Client: What is the target, and where does the binder sit?

Consultant: It is a lipocalin-like domain-containing protein from Hyphomicrobiales, possibly just one domain of it. The site is a largely nonpolar face of strands, bordered by loops.

Client: Here is the target: MKTRTAQAALILMLVLVSGRTFGQSLSGMTGCWISMDFNPTSLLTDASNPASAEVVREKMLLTFDQIEGTEHLVFGRIYEWDKAGTYVLGPTYQNGAFNPAANFLTFGFPKGGLDHVTRTGAGQLLYVHTKSSTKSAMAVRPLRRIECSEFREQETLLLKRQEELRQND

And the starting design, a 79-residue minibinder with three helices: MDAAEGFLKATEQHLKNLGADEEFIEYARDLFKFVLRYMKEVGEAKENGEDFDPEEFKKENEEFKERFRELIEKMKKRR

Co-folded model of the target and the binder:
């Protein structure tokens, strides 16, 4: 009697969670993403160099893929660059986890720092970076969904620019 | 939008755990709300088939940049 009641309650809880979060599962956050045209971000590198307070990784291009065989683990490939074309960072590879109850992704870094990502609307993500080693670093990145064919085109251009910068350095 | 509020609270708590003071957390909260408003207006313009002009948001963002610089200078003086 109690075993069947516990099974029914568990099944109901699973059905309710699945139904409630079905359209808000990890699938809404995977795929290919790029910074929106206006990127109101700021990044503090650390307190020892306050002149760099406006050093902003202005643009971001990234993918999120669910790691095969897992429900909530995510692999990210991320590029960052500035509008003036003075640098291209990446690819940066990250592993993270989706919290279905809170509806956001979290990525940690070996030297500290934490990235949080949440869906804010259709085809929109908000990516927030906080840096533990400086106590004051935060960057806020509004993103829009793009076709992954467009991602590959942009990635090719960024890798070409990155090589040009290396050769001209 | 309930997810965005939970996300903000998690971000604030993480900043507190990293030792950020109340002034920086207030800046972060205001910046977060500013960015959410920007994203909502971009989304609404796209939904209505309208062009979006970011100029007022760009001007407001300059105020956030100045406020951020002031926070950095205060932190440097504390060290």
């Amino acid at each position: 009697m109690k075993t069947r009641t516990a099974q029914a309650a568990l099944i109901l809880m699973l059905v309710l969670v699945s139904g409630r979060t079905f359209g808000q599962s990890l699938s809404g956050m995977t795929g290919c993403w790029i910074s929106m045209d206006f990127n109101p971000t700021s990044l503090l590198t650390d307190a020892s160099n306050p002149a760099s307070a406006e050093v902003v990784r202005e643009k971001m291009l990234l993918t999120f893929d669910q790691i095969e065989g897992t429900e909530h683990l995510v692999f990210g490939r991320i590029y960052e660059w500035d509008k003036a074309g003075t640098y291209v960072l990446g690819p940066t590879y990250q592993n993270g986890a989706f919290n279905p109850a809170a509806n956001f992704l979290t990525f940690g870094f070996p030297k500290g720092g934490l990235d949080h990502v949440t869906r804010t609307g259709a085809g929109q993500l908000l990516y927030v970076h906080t840096k533990s080693s400086t106590k004051s670093a935060m960057a806020v990145r509004p993103l829009r969904r793009i076709e992954c064919s467009e991602f590959r085109e942009q990635e090719t251009l960024l890798l070409k620019r990155q090589e040009e910068l290396r050769q001209n350095d | 939008m309930d997810a965005a509020e939970g996300f903000l609270k998690a971000t604030e708590q993480h900043l507190k755990n990293l030792g950020a003071d109340e002034e920086f957390i207030e800046y972060a909260r205001d910046l977060f709300k500013f960015v959410l408003r920007y994203m909502k207006e971009v989304g609404e313009a796209k939904e209505n088939g309208e062009d979006f002009d970011p100029e007022e948001f760009k001007k407001e963002n300059e105020e956030f940049k100045e406020r951020f610089r002031e926070l950095i200078e205060k932190m440097k003086k504390r060290r």

Consultant: All structures and binding effects discussed here are predicted rather than measured.

Client: Step 1 makes His14Thr and Met39Ala in the binder. What happens?

Consultant: His14, on helix 1, touches target Leu114 and hydrogen-bonds to Thr130. Met39, on helix 2, nestles among target Met36, Thr120, Gln124, Leu125, Leu126 and Pro142. Predicted affinity falls sharply, and no reliable binding arrangement emerges. Shrinking both together may cost this design too much contact. The start remains the running best.

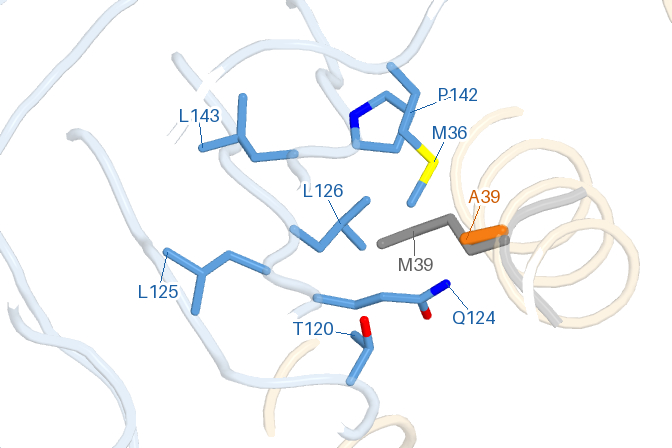
Met39Ala near target Met36, Leu126 and Pro142, with the old side chain gray, the new one orange and target residues blue. Only one of the repeated predictions is pictured each time, with dashes for its possible hydrogen bonds; the discussion ignores those that don't recur across predictions.

Client: Step 2 is Phe7Met.

Consultant: Phe7, on helix 1, lies against target Phe104, His116, Val117, Thr118, Leu126 and Val128. Computed binding goes up, making this the running best. Methionine keeps those partners, and its flexible chain may fit them more comfortably than a rigid ring.

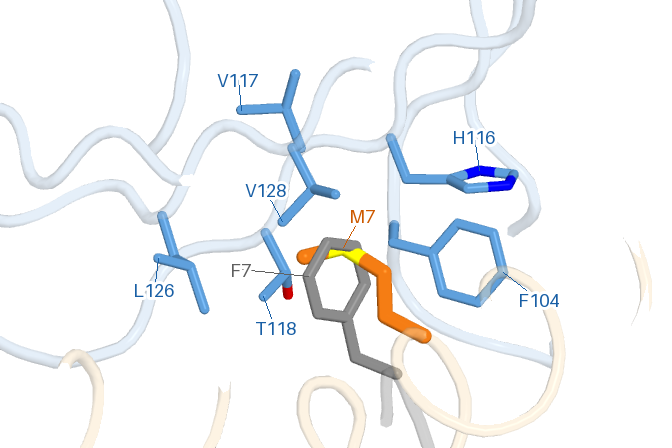
Phe7Met among target Phe104, His116, Thr118 and Leu126.

Client: Step 3 combines Ala3Pro, Thr11Val and Arg79Gln.

Consultant: On helix 1, Ala3 touches target Asn103, and Thr11 grazes His116, Val128, Thr130 and Met138. The binder's terminal Arg79 has no lasting contact. The variant comes out ahead in the prediction, and all three edits carry forward. Pro3 keeps Asn103, Gln79 stays free, and Val11 settles against target His116 and Val128. Replacing a hydroxyl with a methyl plausibly suits that patch, though no edit is isolated.

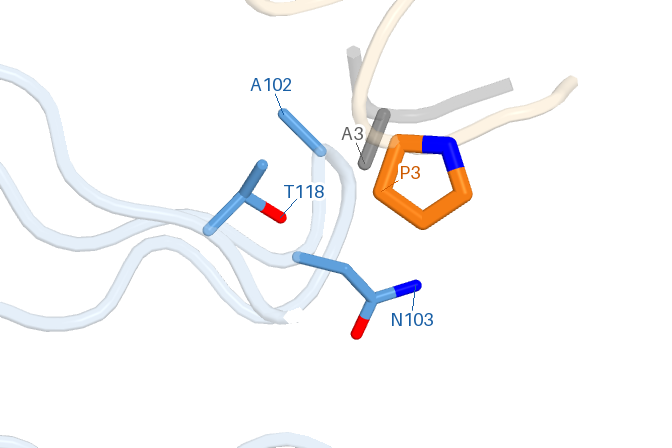
Ala3Pro beside target Ala102, Asn103 and Thr118.

Client: What about Leu31Val in step 4?

Consultant: Leu31, on helix 2, contacts target Leu43, Met138 and Val140. Predicted affinity holds about level, so leucine stays. The shorter valine only brushes target Thr41, Met138 and Val140, suggesting that close packing here is dispensable.

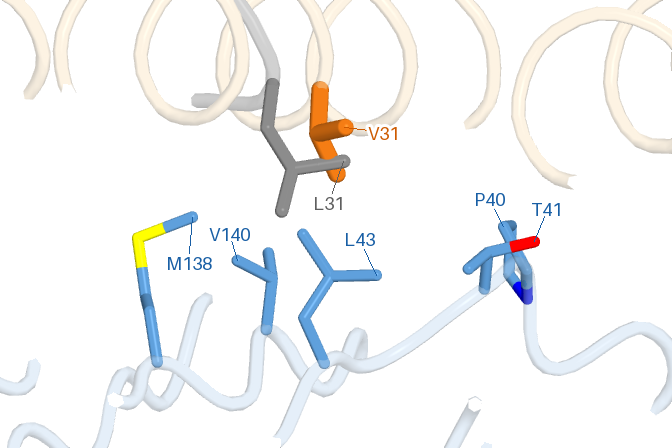
Leu31Val near target Leu43, Met138 and Val140.

Client: Step 5 brings Pro3Leu, Phe24Ser and Phe57Ile.

Consultant: Pro3 touches target Asn103; Phe24, on helix 2, meets target Ser136 and Ala137; Phe57, on helix 3, meets target Phe38. This is a much poorer predicted binder, and it is dropped. The binder shifts, with Leu3 reaching target Gly112 and Ser132, while Ser24 and Ile57 make no stable contact. Losing two aromatic supports may explain it.

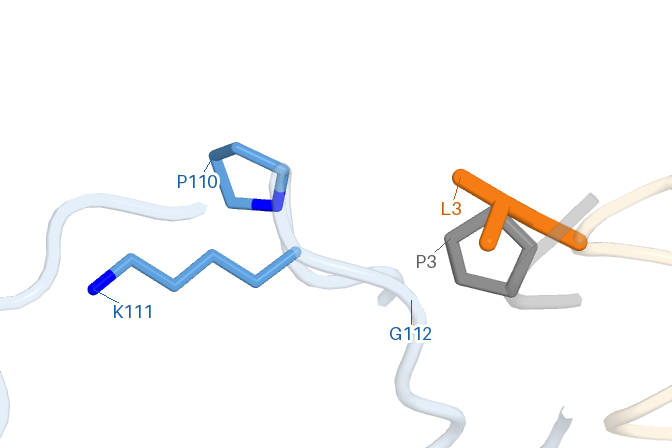
Pro3Leu near target Pro110, Lys111 and Gly112, with the old binder laid onto the new pose.

Client: Step 6 pairs His14Thr with Phe32Tyr.

Consultant: His14 now touches target Gly113, Leu114 and Thr130, hydrogen-bonding to Thr130 and the Gly112 backbone. Phe32, on helix 2, rests on target Leu126 and Val128. The result is a predicted gain and a new running best. Thr14 retains only Leu114, Tyr32 keeps both partners, and binder Leu18 picks up target Thr130. The histidine's hydrogen bonds appear unnecessary here, but the contacts don't clearly explain the gain.

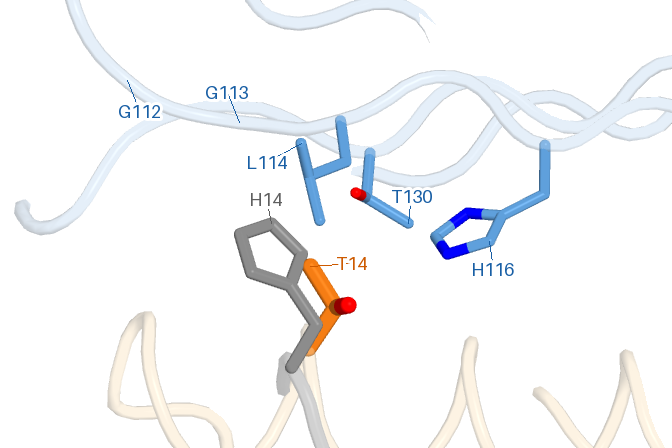
His14Thr beside target Gly112, Leu114 and Thr130.

Client: And Ala4Pro, in step 7?

Consultant: Ala4, early in helix 1, skims target Thr118 and Thr120. Computed binding hardly moves, and alanine stays. Pro4 rests against Thr120, and is probably tolerated because a helix's first turn accommodates proline.

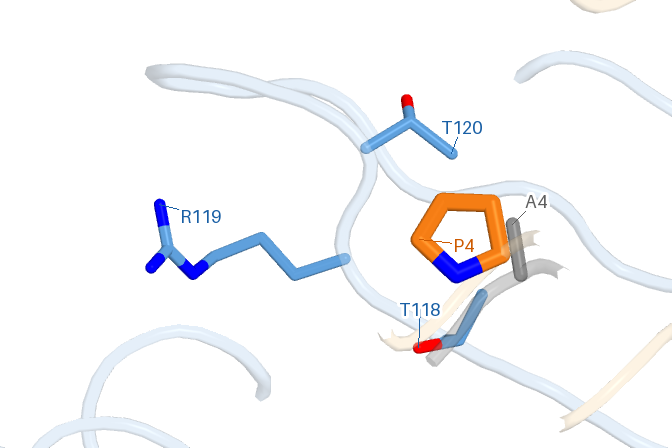
Ala4Pro near target Thr118, Arg119 and Thr120.

Client: Step 8 has Ala20Val, Phe34Leu and Arg69Asn.

Consultant: Ala20, in a binder loop, grazes target Ser136. Phe34, on helix 2, touches target Pro40, and Arg69, on helix 3, forms a salt bridge with target Glu54. The prediction shows a tie, so none is kept. Val20 loses contact, Leu34 meets target Phe38, and Asn69 just reaches target Val55. The salt bridge seems expendable, unless other changes compensate.

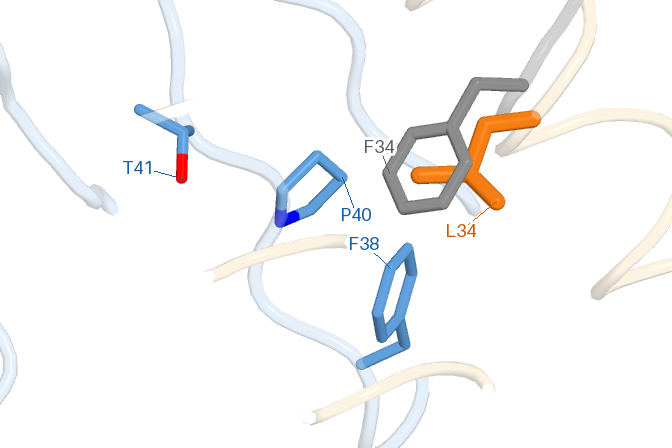
Phe34Leu beside target Phe38, Pro40 and Thr41.

Client: Step 9 tries Leu31Val on the present running best.

Consultant: Leu31 here contacts target Met138 and Val140. Predicted affinity is essentially unchanged, and leucine remains. Valine holds only Met138, so this position again seems to tolerate a smaller nonpolar residue.

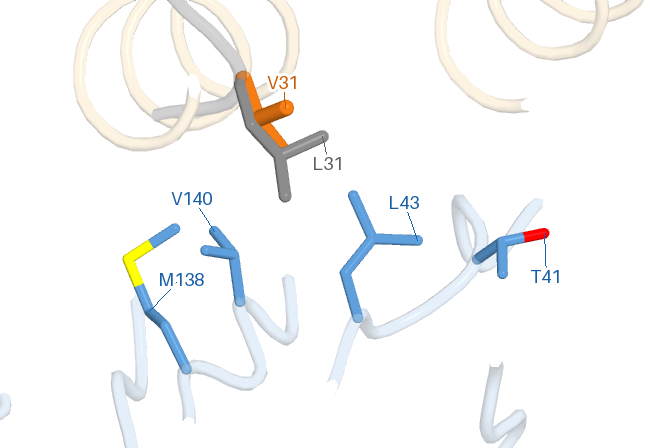
Leu31Val alongside target Thr41, Met138 and Val140.

Client: Step 10 makes Val11Gln and Val35Leu.

Consultant: Val11 sits on target His116 and Val128, and Val35, on helix 2, on target Val140 and Pro142. Computed binding goes down steeply, and the pair is discarded. The binder finds no dependable placement. Both new residues are longer and glutamine is polar, so either could disrupt a snug nonpolar fit.

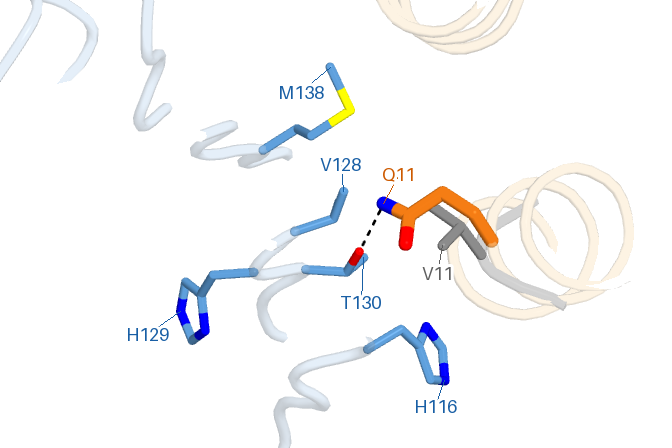
Val11Gln near target His116, Val128 and Thr130.

Client: How does Phe34Tyr fare in step 11?

Consultant: Phe34 leans on target Pro40. The variant comes out level in the prediction and is not adopted. Tyrosine keeps that contact, its hydroxyl apparently adding little.

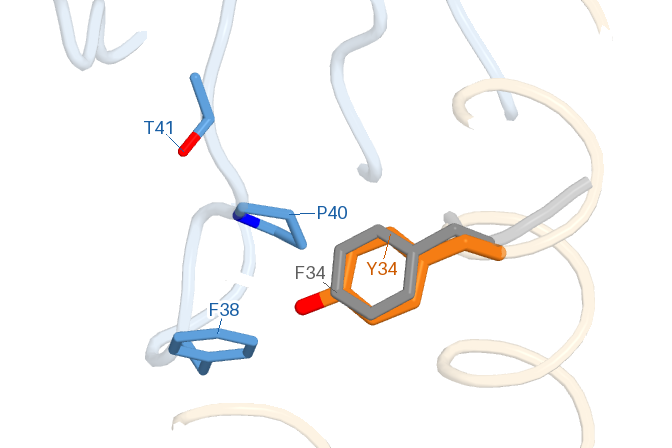
Phe34Tyr beside target Phe38, Pro40 and Thr41.

Client: Step 12 is Gly6Asn with Ile72Lys.

Consultant: Gly6, on helix 1, lightly touches target Phe104, as Ile72, on helix 3, does target Ala53. There is no clear predicted gain or loss, so the running best stands. Asn6 contacts target Phe104 and Ala102, hydrogen-bonding to the latter's backbone, while Lys72 reaches target Ala47. A hydrogen bond at the rim may merely replace one to water.

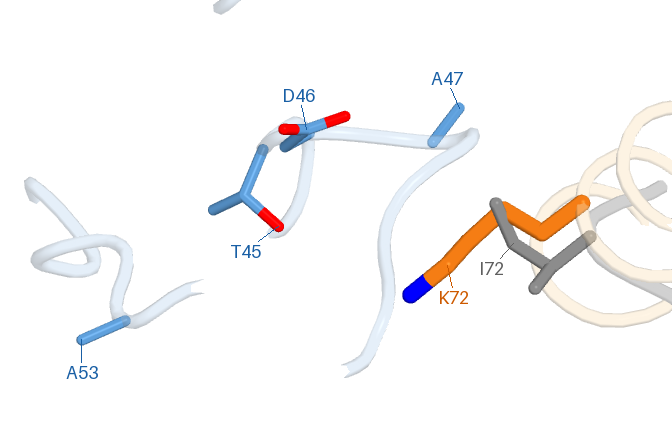
Ile72Lys near target Asp46, Ala47 and Ala53.

Client: Step 13 joins Leu18Gln and Met39Ala.

Consultant: Leu18, on helix 1, touches target Thr130, Lys131 and Ser132, while Met39 fills its pocket and hydrogen-bonds through its backbone to target Gln124. Computed binding stays much the same, and neither edit is kept. Gln18 hydrogen-bonds to Thr130 and touches Ser132. Ala39 loses the packing but keeps the backbone bond. Unlike the design in step 1, this one may have enough support elsewhere to spare the methionine.

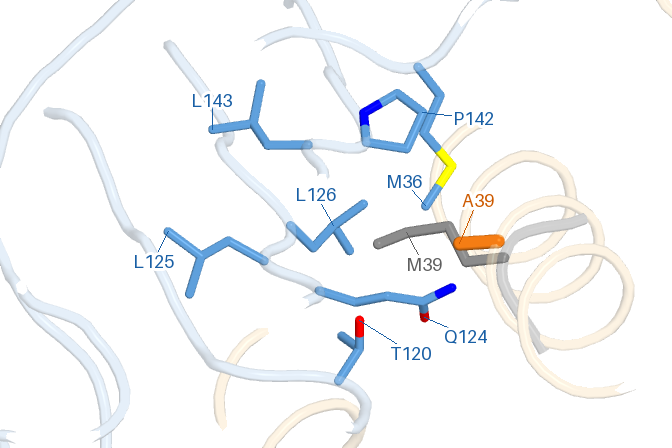
Met39Ala among target Met36, Gln124, Leu126 and Pro142.

Client: Step 14 combines Ala4Val, Ala28Gln and Met39Phe.

Consultant: Ala4 skims target Thr118 and Thr120; Ala28, on helix 2, touches target Met138; Met39 occupies its pocket. The predicted loss is large, so all three are dropped. No credible complex emerges. Every edit adds bulk, making crowding at position 28 or 39 a plausible but unproven cause.

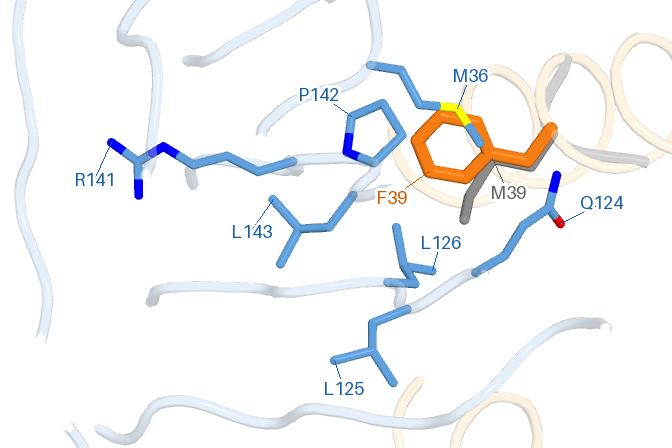
Met39Phe near target Met36, Leu126 and Pro142, with the variant laid onto the earlier design's pose.

Client: Step 15 is Leu18Gln alone.

Consultant: Leu18 lies along target Thr130, Lys131 and Ser132. Predicted affinity neither rises nor falls appreciably, and leucine stays. Glutamine keeps all three and hydrogen-bonds to Thr130, so this polar edge seems to accept either chemistry. That suggests Met39Ala also costs little in step 13.

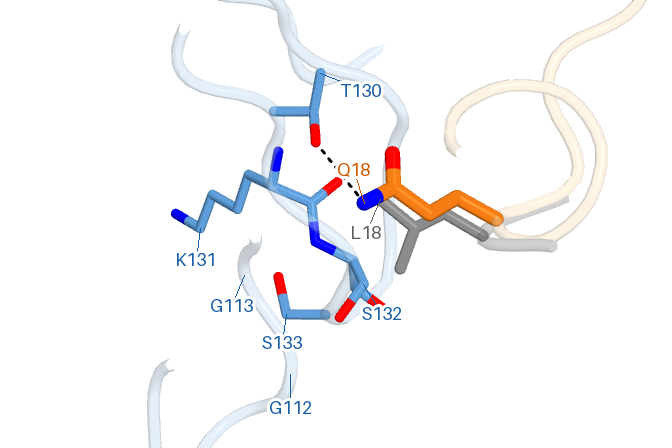
Leu18Gln beside target Thr130, Lys131 and Ser132.

Client: Step 16 puts Gly6Asn with Leu18Gln.

Consultant: Gly6 grazes target Phe104, and Leu18 touches target Thr130 through Ser132. This is an equally good predicted binder, near enough, and the running best holds. Asn6 hydrogen-bonds to the target's Ala102 backbone and Gln18 to Thr130, but competition with water probably offsets both.

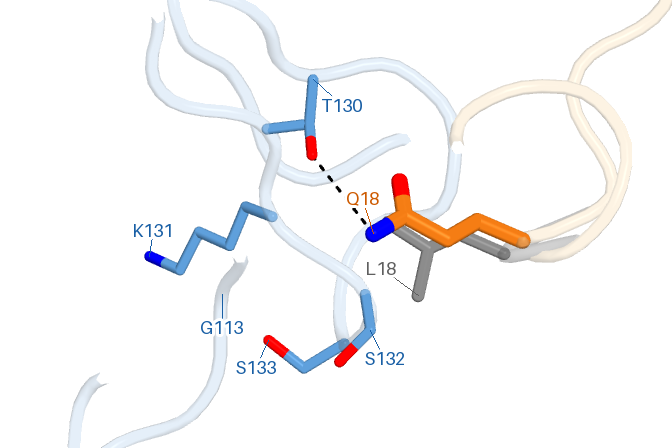
Leu18Gln near target Gly113, Thr130 and Ser132.

Client: Step 17 makes Ala10Pro and Met39Ile.

Consultant: Ala10, midway along helix 1, touches target Phe104, and Met39 sits in its pocket. The variant comes out far behind in the prediction and is set aside. Pro10 still touches Phe104, but Ile39 loses target Met36, Leu125 and the Gln124 backbone bond. Proline may distort the helix, or branched isoleucine may fit badly; their shares can't be separated.

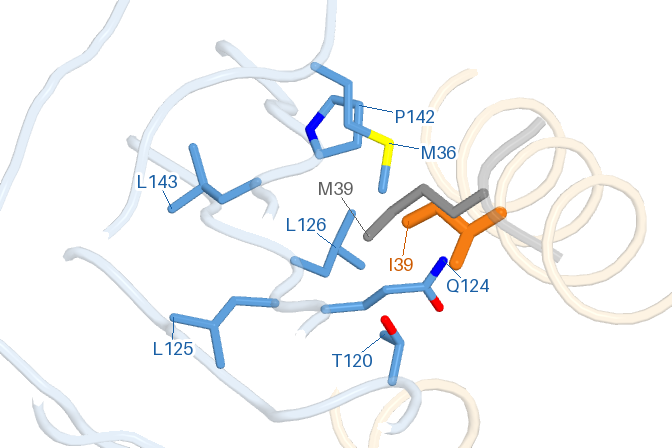
Met39Ile among target Thr120, Gln124, Leu126 and Pro142.

Client: Which design is best overall?

Consultant: The one from step 6, a far better predicted binder than the start, with a confidently modelled interface. It carries Ala3Pro, Phe7Met, Thr11Val, His14Thr, Phe32Tyr and Arg79Gln.

Its sequence is: MDPAEGMLKAVEQTLKNLGADEEFIEYARDLYKFVLRYMKEVGEAKENGEDFDPEEFKKENEEFKERFRELIEKMKKRQ

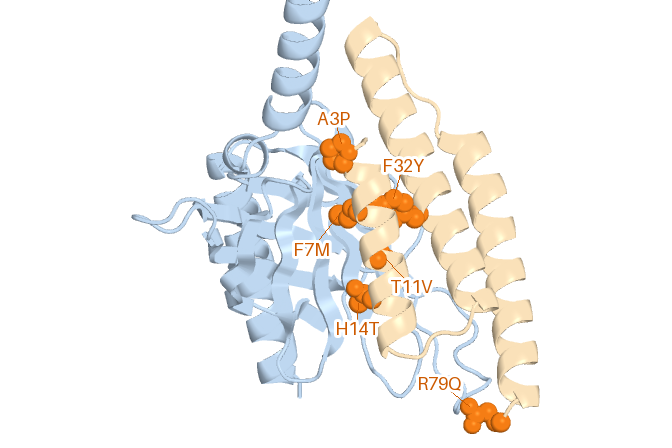
The whole final complex, target pale blue and binder pale orange, with side chains that differ from the start as orange spheres.

Client: So what does this target want?

Consultant: The predictions favor close nonpolar packing on its strands. Binder position 7, against target Phe104, His116 and Leu126, prefers methionine to phenylalanine. The best design also has compact residues at 11, 28 and 35, threonine at 14 and tyrosine at 32, with aromatics at 24, 38 and 57 meeting the target's loops. Met39 fills the pocket by target Pro142, though alanine can suffice. Positions 18, 31 and 34 are forgiving, and extra rim hydrogen bonds bring no predicted gain.

The cautions all come from combined edits: avoid enlarging 11, 28 and 35, putting phenylalanine or isoleucine at 39, removing the rings at 24 and 57 together, or placing proline mid-helix.